The binder covers a largely helical surface of a helix-turn-helix protein from Actinomycetes. One helix presents a small hydrophobic patch of valine and leucine, bordered by arginines, and the adjoining loop and neighbouring helices complete the site.

Target sequence: MVRQPLTPEQIEAGRRLGVRLRLARAGRDLAEVAHAAGISPETLRKIETGRLPSPGFGTIVCLGEALGVPVQELAATWRGGDLPLEAVS

The binder is a nanobody (VHH) of 118 residues, with this starting sequence: QLQLVESGGGLVQAGGSLRLSCTASGSTFSMGWFRQGPGKEREFVASIVSLDGSTYYADSVKGRFTISRDNAKNTLYLQMNSLKSEDTAVYYCAAVSEVSGGDLEIHWGKGTRVTVSS

Co-folded model of the target and the binder:
């Protein structure tokens, strides 16, 4: 089985997601939020720093619930936020 | 050591407008605004990602507030229109930056007070 490497776009998506989650966590303790989301503190740290750029959907759902961020917003963040194509051109 | 300096708070009548500014002393990955109303916990208002300019808003301010950033001036703005008494709060600039070891740290400004009178 061939492992699929992450594309540069997926790596950047993970960084966008991570900084958004870090900002949503605000002053809350990392271990507390990780526990609320059902993941280890190390896993949350990797997500926030972009070291785990494509977390599982269940993890994203639980983080959204723990942080009060709609899953749709986290998905849009990962995709690049609905940036207009004309803004790129 | 990242520093954030807010300005632009004040007293404004309901339905009015106000523009907040926040200047950062260094590079950030993301910046945003939080607010704390009387007797309430600090809540998210809006944020912008430095990499691609993506913006996000709390539901309570969508359509009324616009966050933006001037990268050359390293300054974050919050344009607040159609202000309501519920918007009365101390508004805090926040920024996410990288620290030694690659972890992300959030930094806070001292806050700027916005009072919306009826």
């Amino acid at each position: 089985m061939v492992r699929q490497p992450l594309t540069p776009e997926q790596i950047e998506a993970g960084r966008r997601l991570g900084v958004r989650l870090r900002l949503a966590r605000a002053g809350r303790d990392l271990a507390e939020v990780a526990h609320a989301a059902g993941i280890s503190p190390e896993t949350l740290r990797k997500i926030e720093t972009g070291r785990l750029p494509s977390p599982g959907f269940g993890t994203i759902v639980c983080l959204g619930e723990a942080l009060g961020v709609p899953v749709q917003e986290l998905a849009a963040t990962w995709r690049g936020g609905d940036l207009p194509l004309e803004a790129v051109s | 050591q990242l520093q954030l300096v807010e300005s632009g708070g004040g007293l404004v009548q309901a339905g009015g407008s106000l523009r907040l500014s926040c200047t950062a002393s260094g590079s950030t990955f993301s910046m945003g605004w939080f607010r704390q109303g009387p007797g309430k916990e600090r809540e998210f208002v809006a944020s912008i990602v430095s990499l691609d300019g993506s913006t996000y808003y709390a539901d309570s301010v969508k359509g009324r507030f616009t966050i933006s950033r001037d990268n050359a001036k390293n300054t974050l703005y919050l344009q607040m229109n159609s202000l309501k008494s519920e918007d009365t709060a101390v508004y805090y600039c926040a920024a996410v930056s990288e620290v030694s070891g690659g972890d992300l740290e959030i930094h806070w400004g001292k806050g700027t007070r916005v009072t919306v009178s009826s």

Residues are numbered sequentially along each chain, without an antibody numbering scheme. Structures and outcomes alike are computed rather than measured, with each change in binding reflecting how a structure prediction model rates the variant's interface. Each variant is compared with the parent sequence, the best design up to that point.

At the start, binder F29, S30, V49 and L104 gather around target V19, while binder F34, V96 and I106 cover target L23. Salt bridges join binder D52 to target R16 and binder D103 to target R45.

The S47T variant ranks about level with the parent sequence. At the base of the binder's second complementarity-determining region (CDR2), serine only grazes target R20 and L23, whereas threonine, with its extra methyl group, packs against both. However, binder V49 loses its packing with target V19, as does binder D52 with target R16, so gains and losses may cancel.

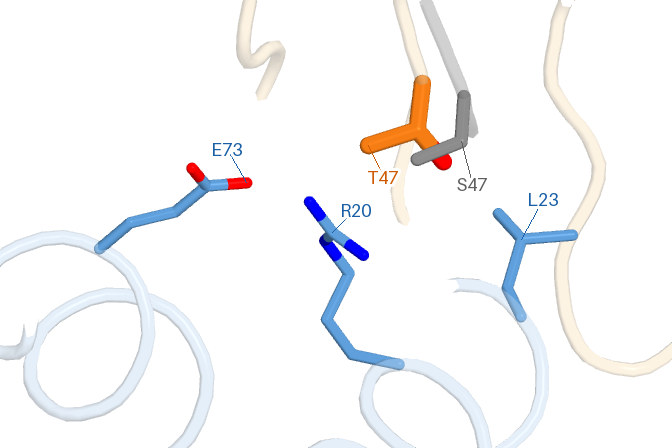
S47T, with the old side chain in gray, the new one in orange, and target R20, L23 and E73 in blue. Throughout, dashed lines are the polar contacts of just the one model drawn; the text goes by what most predictions agree on, which may be fewer bonds.

F29Y, in CDR1, leaves predicted affinity essentially unchanged. Either ring rests on target V19, and the added hydroxyl finds no new partner. Binder V49 loses its contact with that same valine, at no evident net cost.

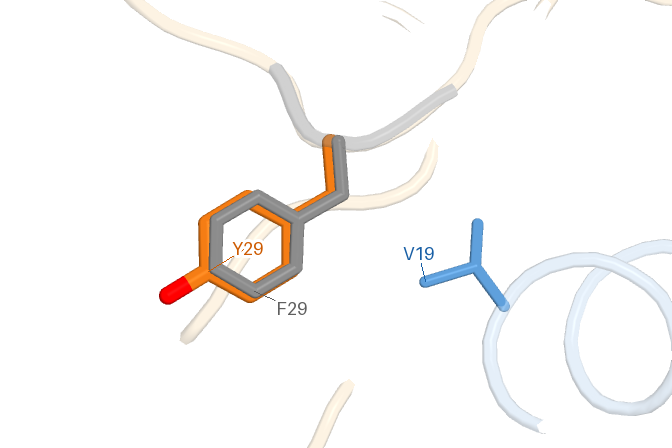
F29Y beside target V19.

With L104P, in CDR3, predicted affinity falls sharply. Leucine lies against target V19 and R22, and its backbone forms a hydrogen bond with that arginine. The variant cannot be placed reliably on the target. Proline has less reach and restricts the backbone, so it could disturb both interactions at once.

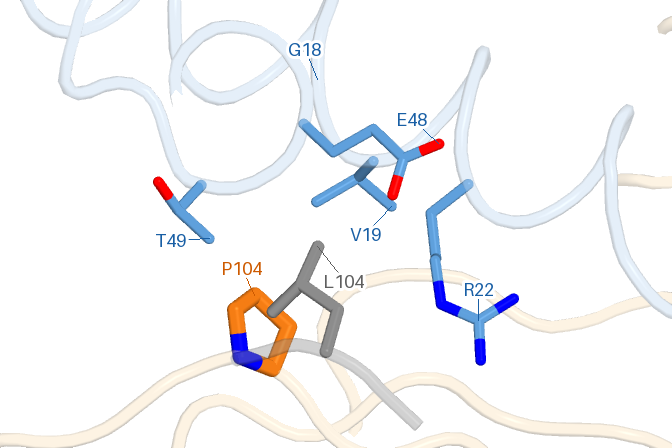
L104P among target G18, V19, R22, E48 and T49.

M31D is expected to have little effect on affinity. The methionine, at the end of CDR1, makes only glancing contact with target L23, and aspartate does the same. The interface appears to depend little on this side chain, although that says nothing about how the nanobody's fold would tolerate the charge.

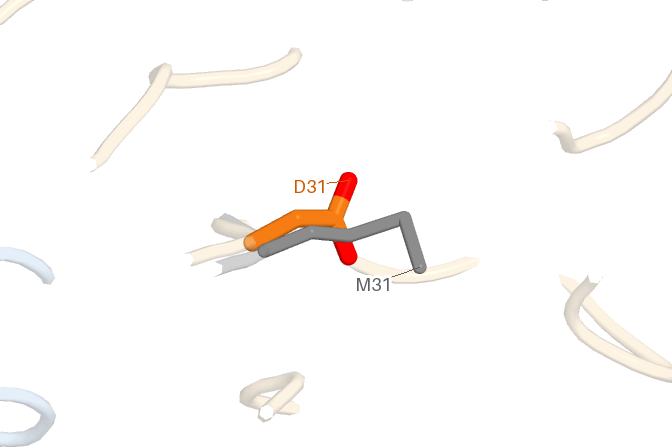
M31D, with no target residue close enough to be drawn.

The D52I variant ranks far below the parent sequence. This CDR2 aspartate both packs against target R16 and pairs with its charge, and with isoleucine the binding pose becomes uncertain. A hydrocarbon side chain cannot form the salt bridge, which probably accounts for the loss.

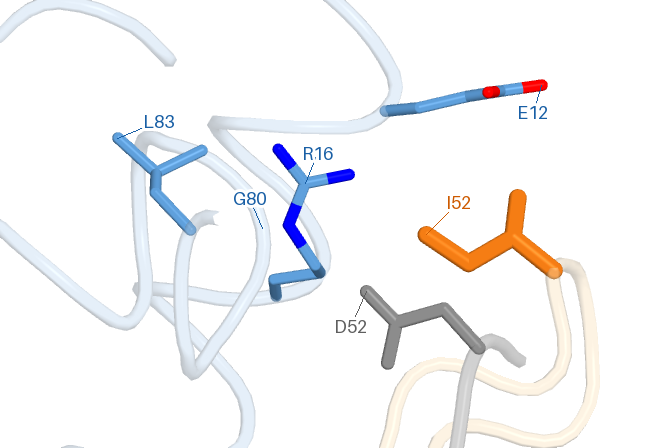
D52I with target E12, R16, G80 and L83.

Predicted affinity holds about steady with E105D. The CDR3 glutamate scarcely reaches target R22, while the shorter aspartate forms a salt bridge with it. Packing is lost between binder V49 and target V19 and between binder D52 and target R16, perhaps offsetting the new ion pair.

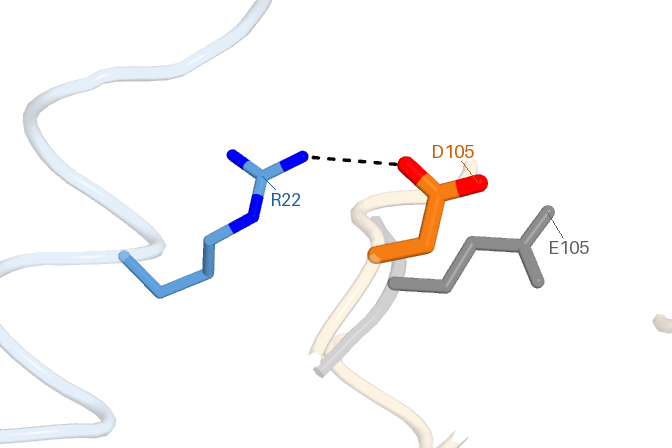
E105D beside target R22.

D103I is expected to reduce affinity. In the parent sequence, this CDR3 aspartate lies against target R45 and forms a salt bridge with it. The variant yields no dependable pose, plausibly because the loop has lost an electrostatic anchor.

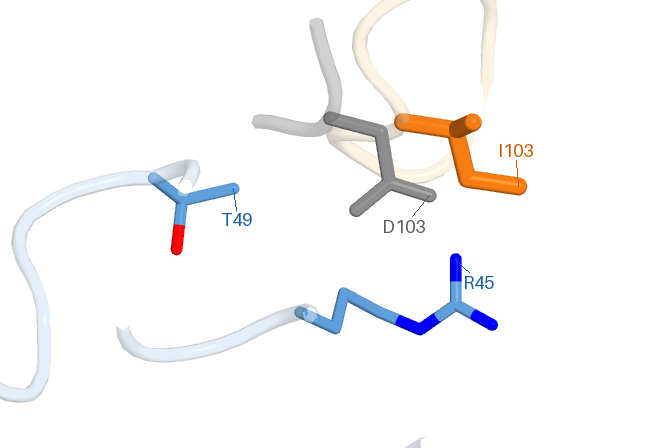
D103I with target R45 and T49.

S54R brings a steep fall in predicted affinity. The CDR2 serine forms a hydrogen bond with the backbone of target G80, and no clear binding arrangement emerges once it is replaced. Arginine may be too long for such a close approach, and its charge may be unwelcome near target R16.

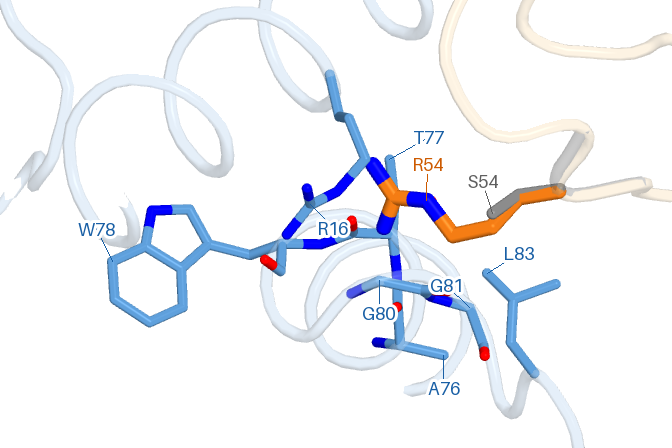
S54R laid onto the pose of the parent sequence, with target R16, A76, T77, W78, G80, G81 and L83.

V49L brings a steep rise in predicted affinity. Valine at this CDR2 position packs against target V19 alone, while leucine, one carbon longer, also reaches target R16. Spanning these residues, about a helical turn apart, seems to outweigh the loss of packing between binder S30 and target V19 and between binder F44 and target R20. This variant replaces the starting design as the parent sequence.

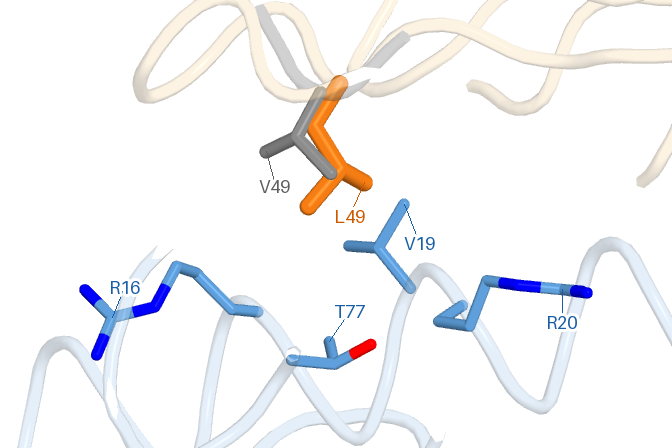
V49L among target R16, V19, R20 and T77.

The G102D variant ranks lower than the new parent sequence. The CDR3 glycine brushes target T49, and aspartate makes only marginal contact with target T49 and R51, without a salt bridge. Elsewhere, binder Y56 gains packing with target E73 and binder V96 with target V19, so the contacts do not explain the decline. The loop may need the backbone freedom of glycine.

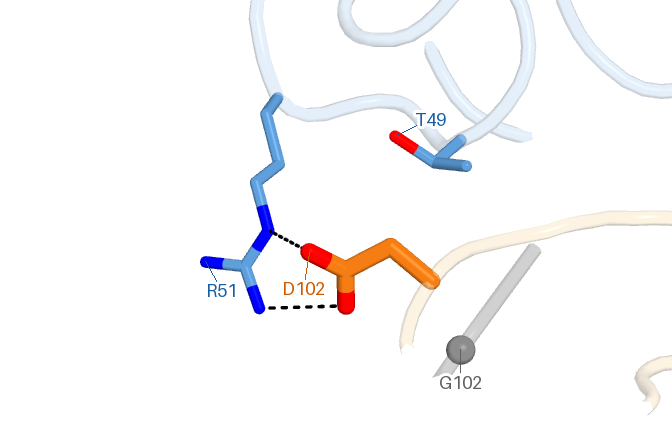
G102D near target T49 and R51.

D103Y is expected to reduce affinity greatly. It removes the aspartate that packs and pairs with target R45, and the modelled complex is too uncertain to interpret. An aromatic ring can stack against arginine, but here tyrosine, like isoleucine, appears to be no substitute for a negative charge.

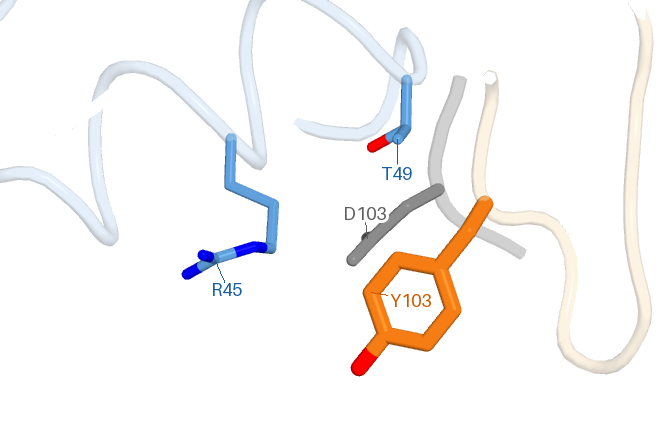
D103Y laid onto the pose of the parent sequence, with target R45 and T49.

Predicted affinity falls with I106L. The CDR3 isoleucine contacts target R22, L23 and A26, and leucine keeps only the latter two. Binder V96 also loses its packing against target R22. Because the two side chains are isomers, the position of the branch probably decides how well the loop fits along the arginine.

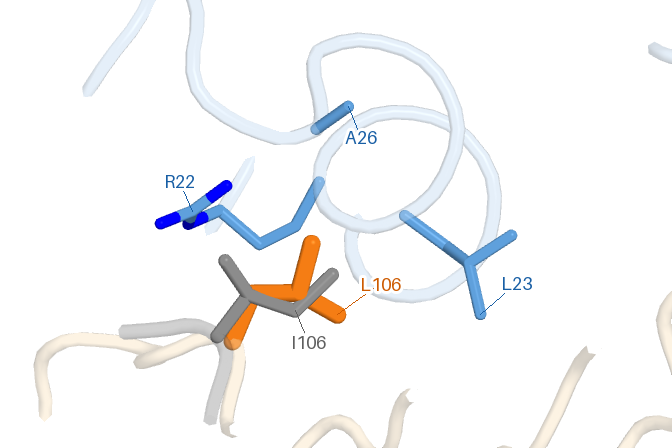
I106L with target R22, L23 and A26.

D52I, now made in the parent sequence carrying V49L, again ranks far lower. In this background the aspartate's contact with target R16 is the salt bridge alone, and replacing it leaves the pose unresolved. The added packing from binder L49 against that arginine apparently cannot make up for the ion pair.

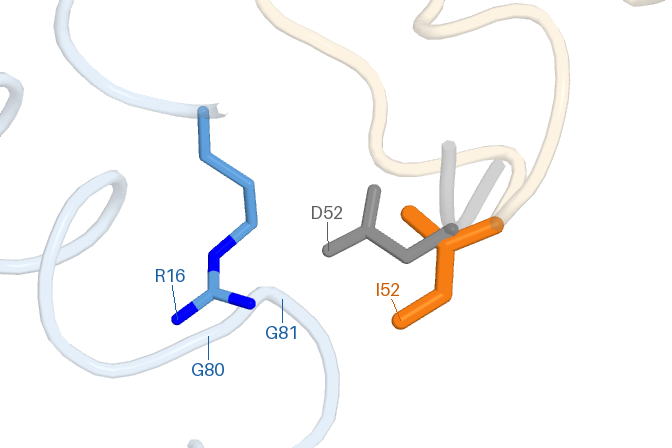
D52I laid onto the pose of the parent sequence, with target R16, G80 and G81.

S50V is expected to enhance affinity. Neither serine nor valine keeps a consistent contact with the target, so the contacts offer no explanation. A β-branched residue might help shape CDR2 between binder L49 and L51, but that is conjecture. The mutation joins V49L in the parent sequence.

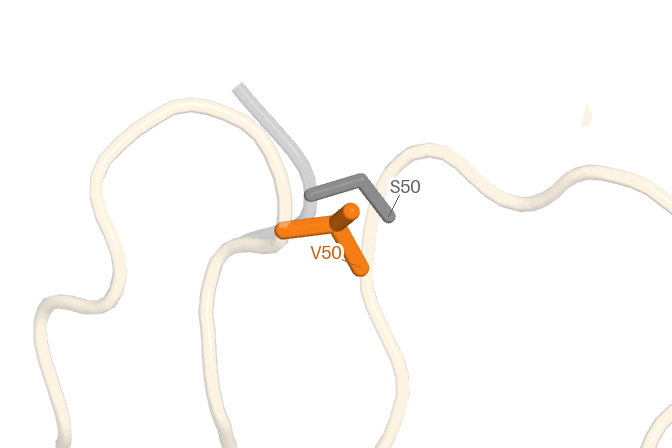
S50V, with no target residue near enough to be shown.

With D103A, predicted affinity drops markedly. The salt bridge and packing with target R45 disappear, and alanine is left in faint contact with target T49. Small, branched and aromatic replacements all rank below aspartate, which points to the missing carboxylate as the shared cause.

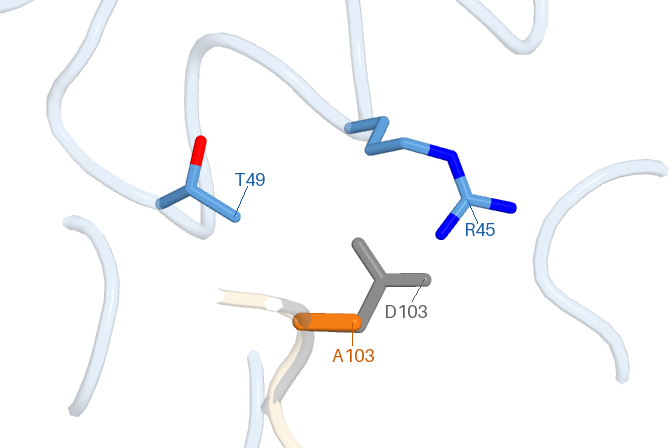
D103A with target R45 and T49.

The F29L variant ranks higher than the parent sequence. Leucine sits against target V19 just as phenylalanine does, so no new partner accounts for the gain. Since tyrosine makes little difference here, a smaller aliphatic side chain may fit the valine better than a flat ring. The mutation is kept.

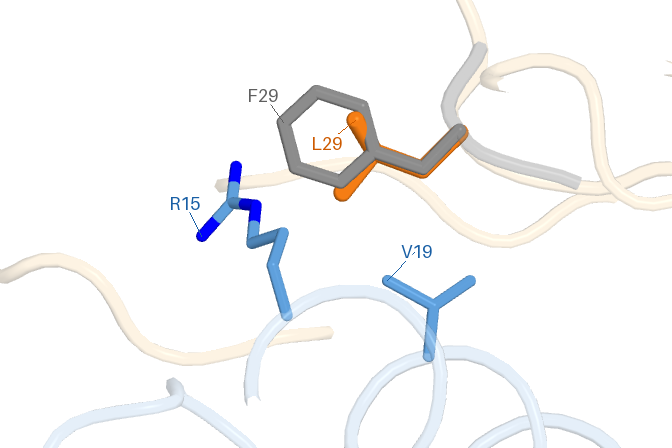
F29L beside target R15 and V19.

The best design of the series is F29L/V49L/S50V, which ranks far above the start and has a confidently predicted interface.

Its sequence is: QLQLVESGGGLVQAGGSLRLSCTASGSTLSMGWFRQGPGKEREFVASILVLDGSTYYADSVKGRFTISRDNAKNTLYLQMNSLKSEDTAVYYCAAVSEVSGGDLEIHWGKGTRVTVSS

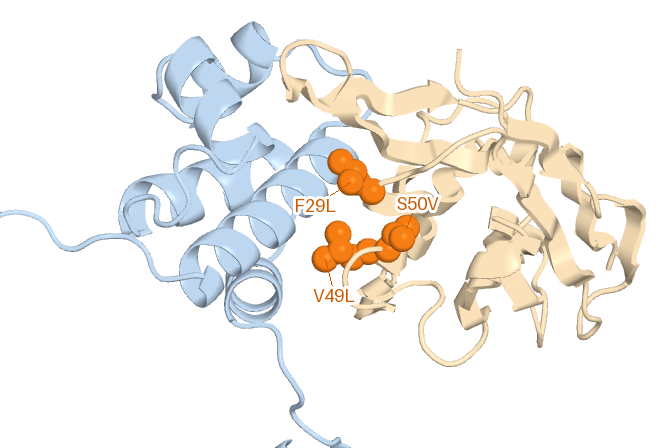
The whole final complex, with the target in pale blue, the binder in pale orange, and the side chains of F29L/V49L/S50V as orange spheres.

Against this target, the predictions favor a closely fitted hydrophobic centre. Binder leucines at 29, 49 and 104 surround target V19, with L49 extending to target R16 and L104 holding target R22 through packing and a backbone hydrogen bond. Binder F34, V96, I106 and W108 together cover target R22, L23 and A26. Shape appears to matter, since leucine is preferred to valine at binder position 49 and isoleucine to leucine at 106. Valine is favored over serine at binder position 50, despite having no steady contact.

At the rim, the predictions favor acidic side chains facing particular arginines, above all binder D52 opposite target R16 and binder D103 opposite target R45. Further charge pairing is not automatically rewarded, as E105D shows. In the final model, binder E98 also pairs with target R15, binder L51 lies against target R15 and R16, and binder Y56 contacts target R20 and forms a hydrogen bond with target T77, though no variant tests these positions. The binder mutations that the predictions advise against are uncharged replacements for D52 or D103, proline at 104, arginine at 54, aspartate at 102 and leucine at 106.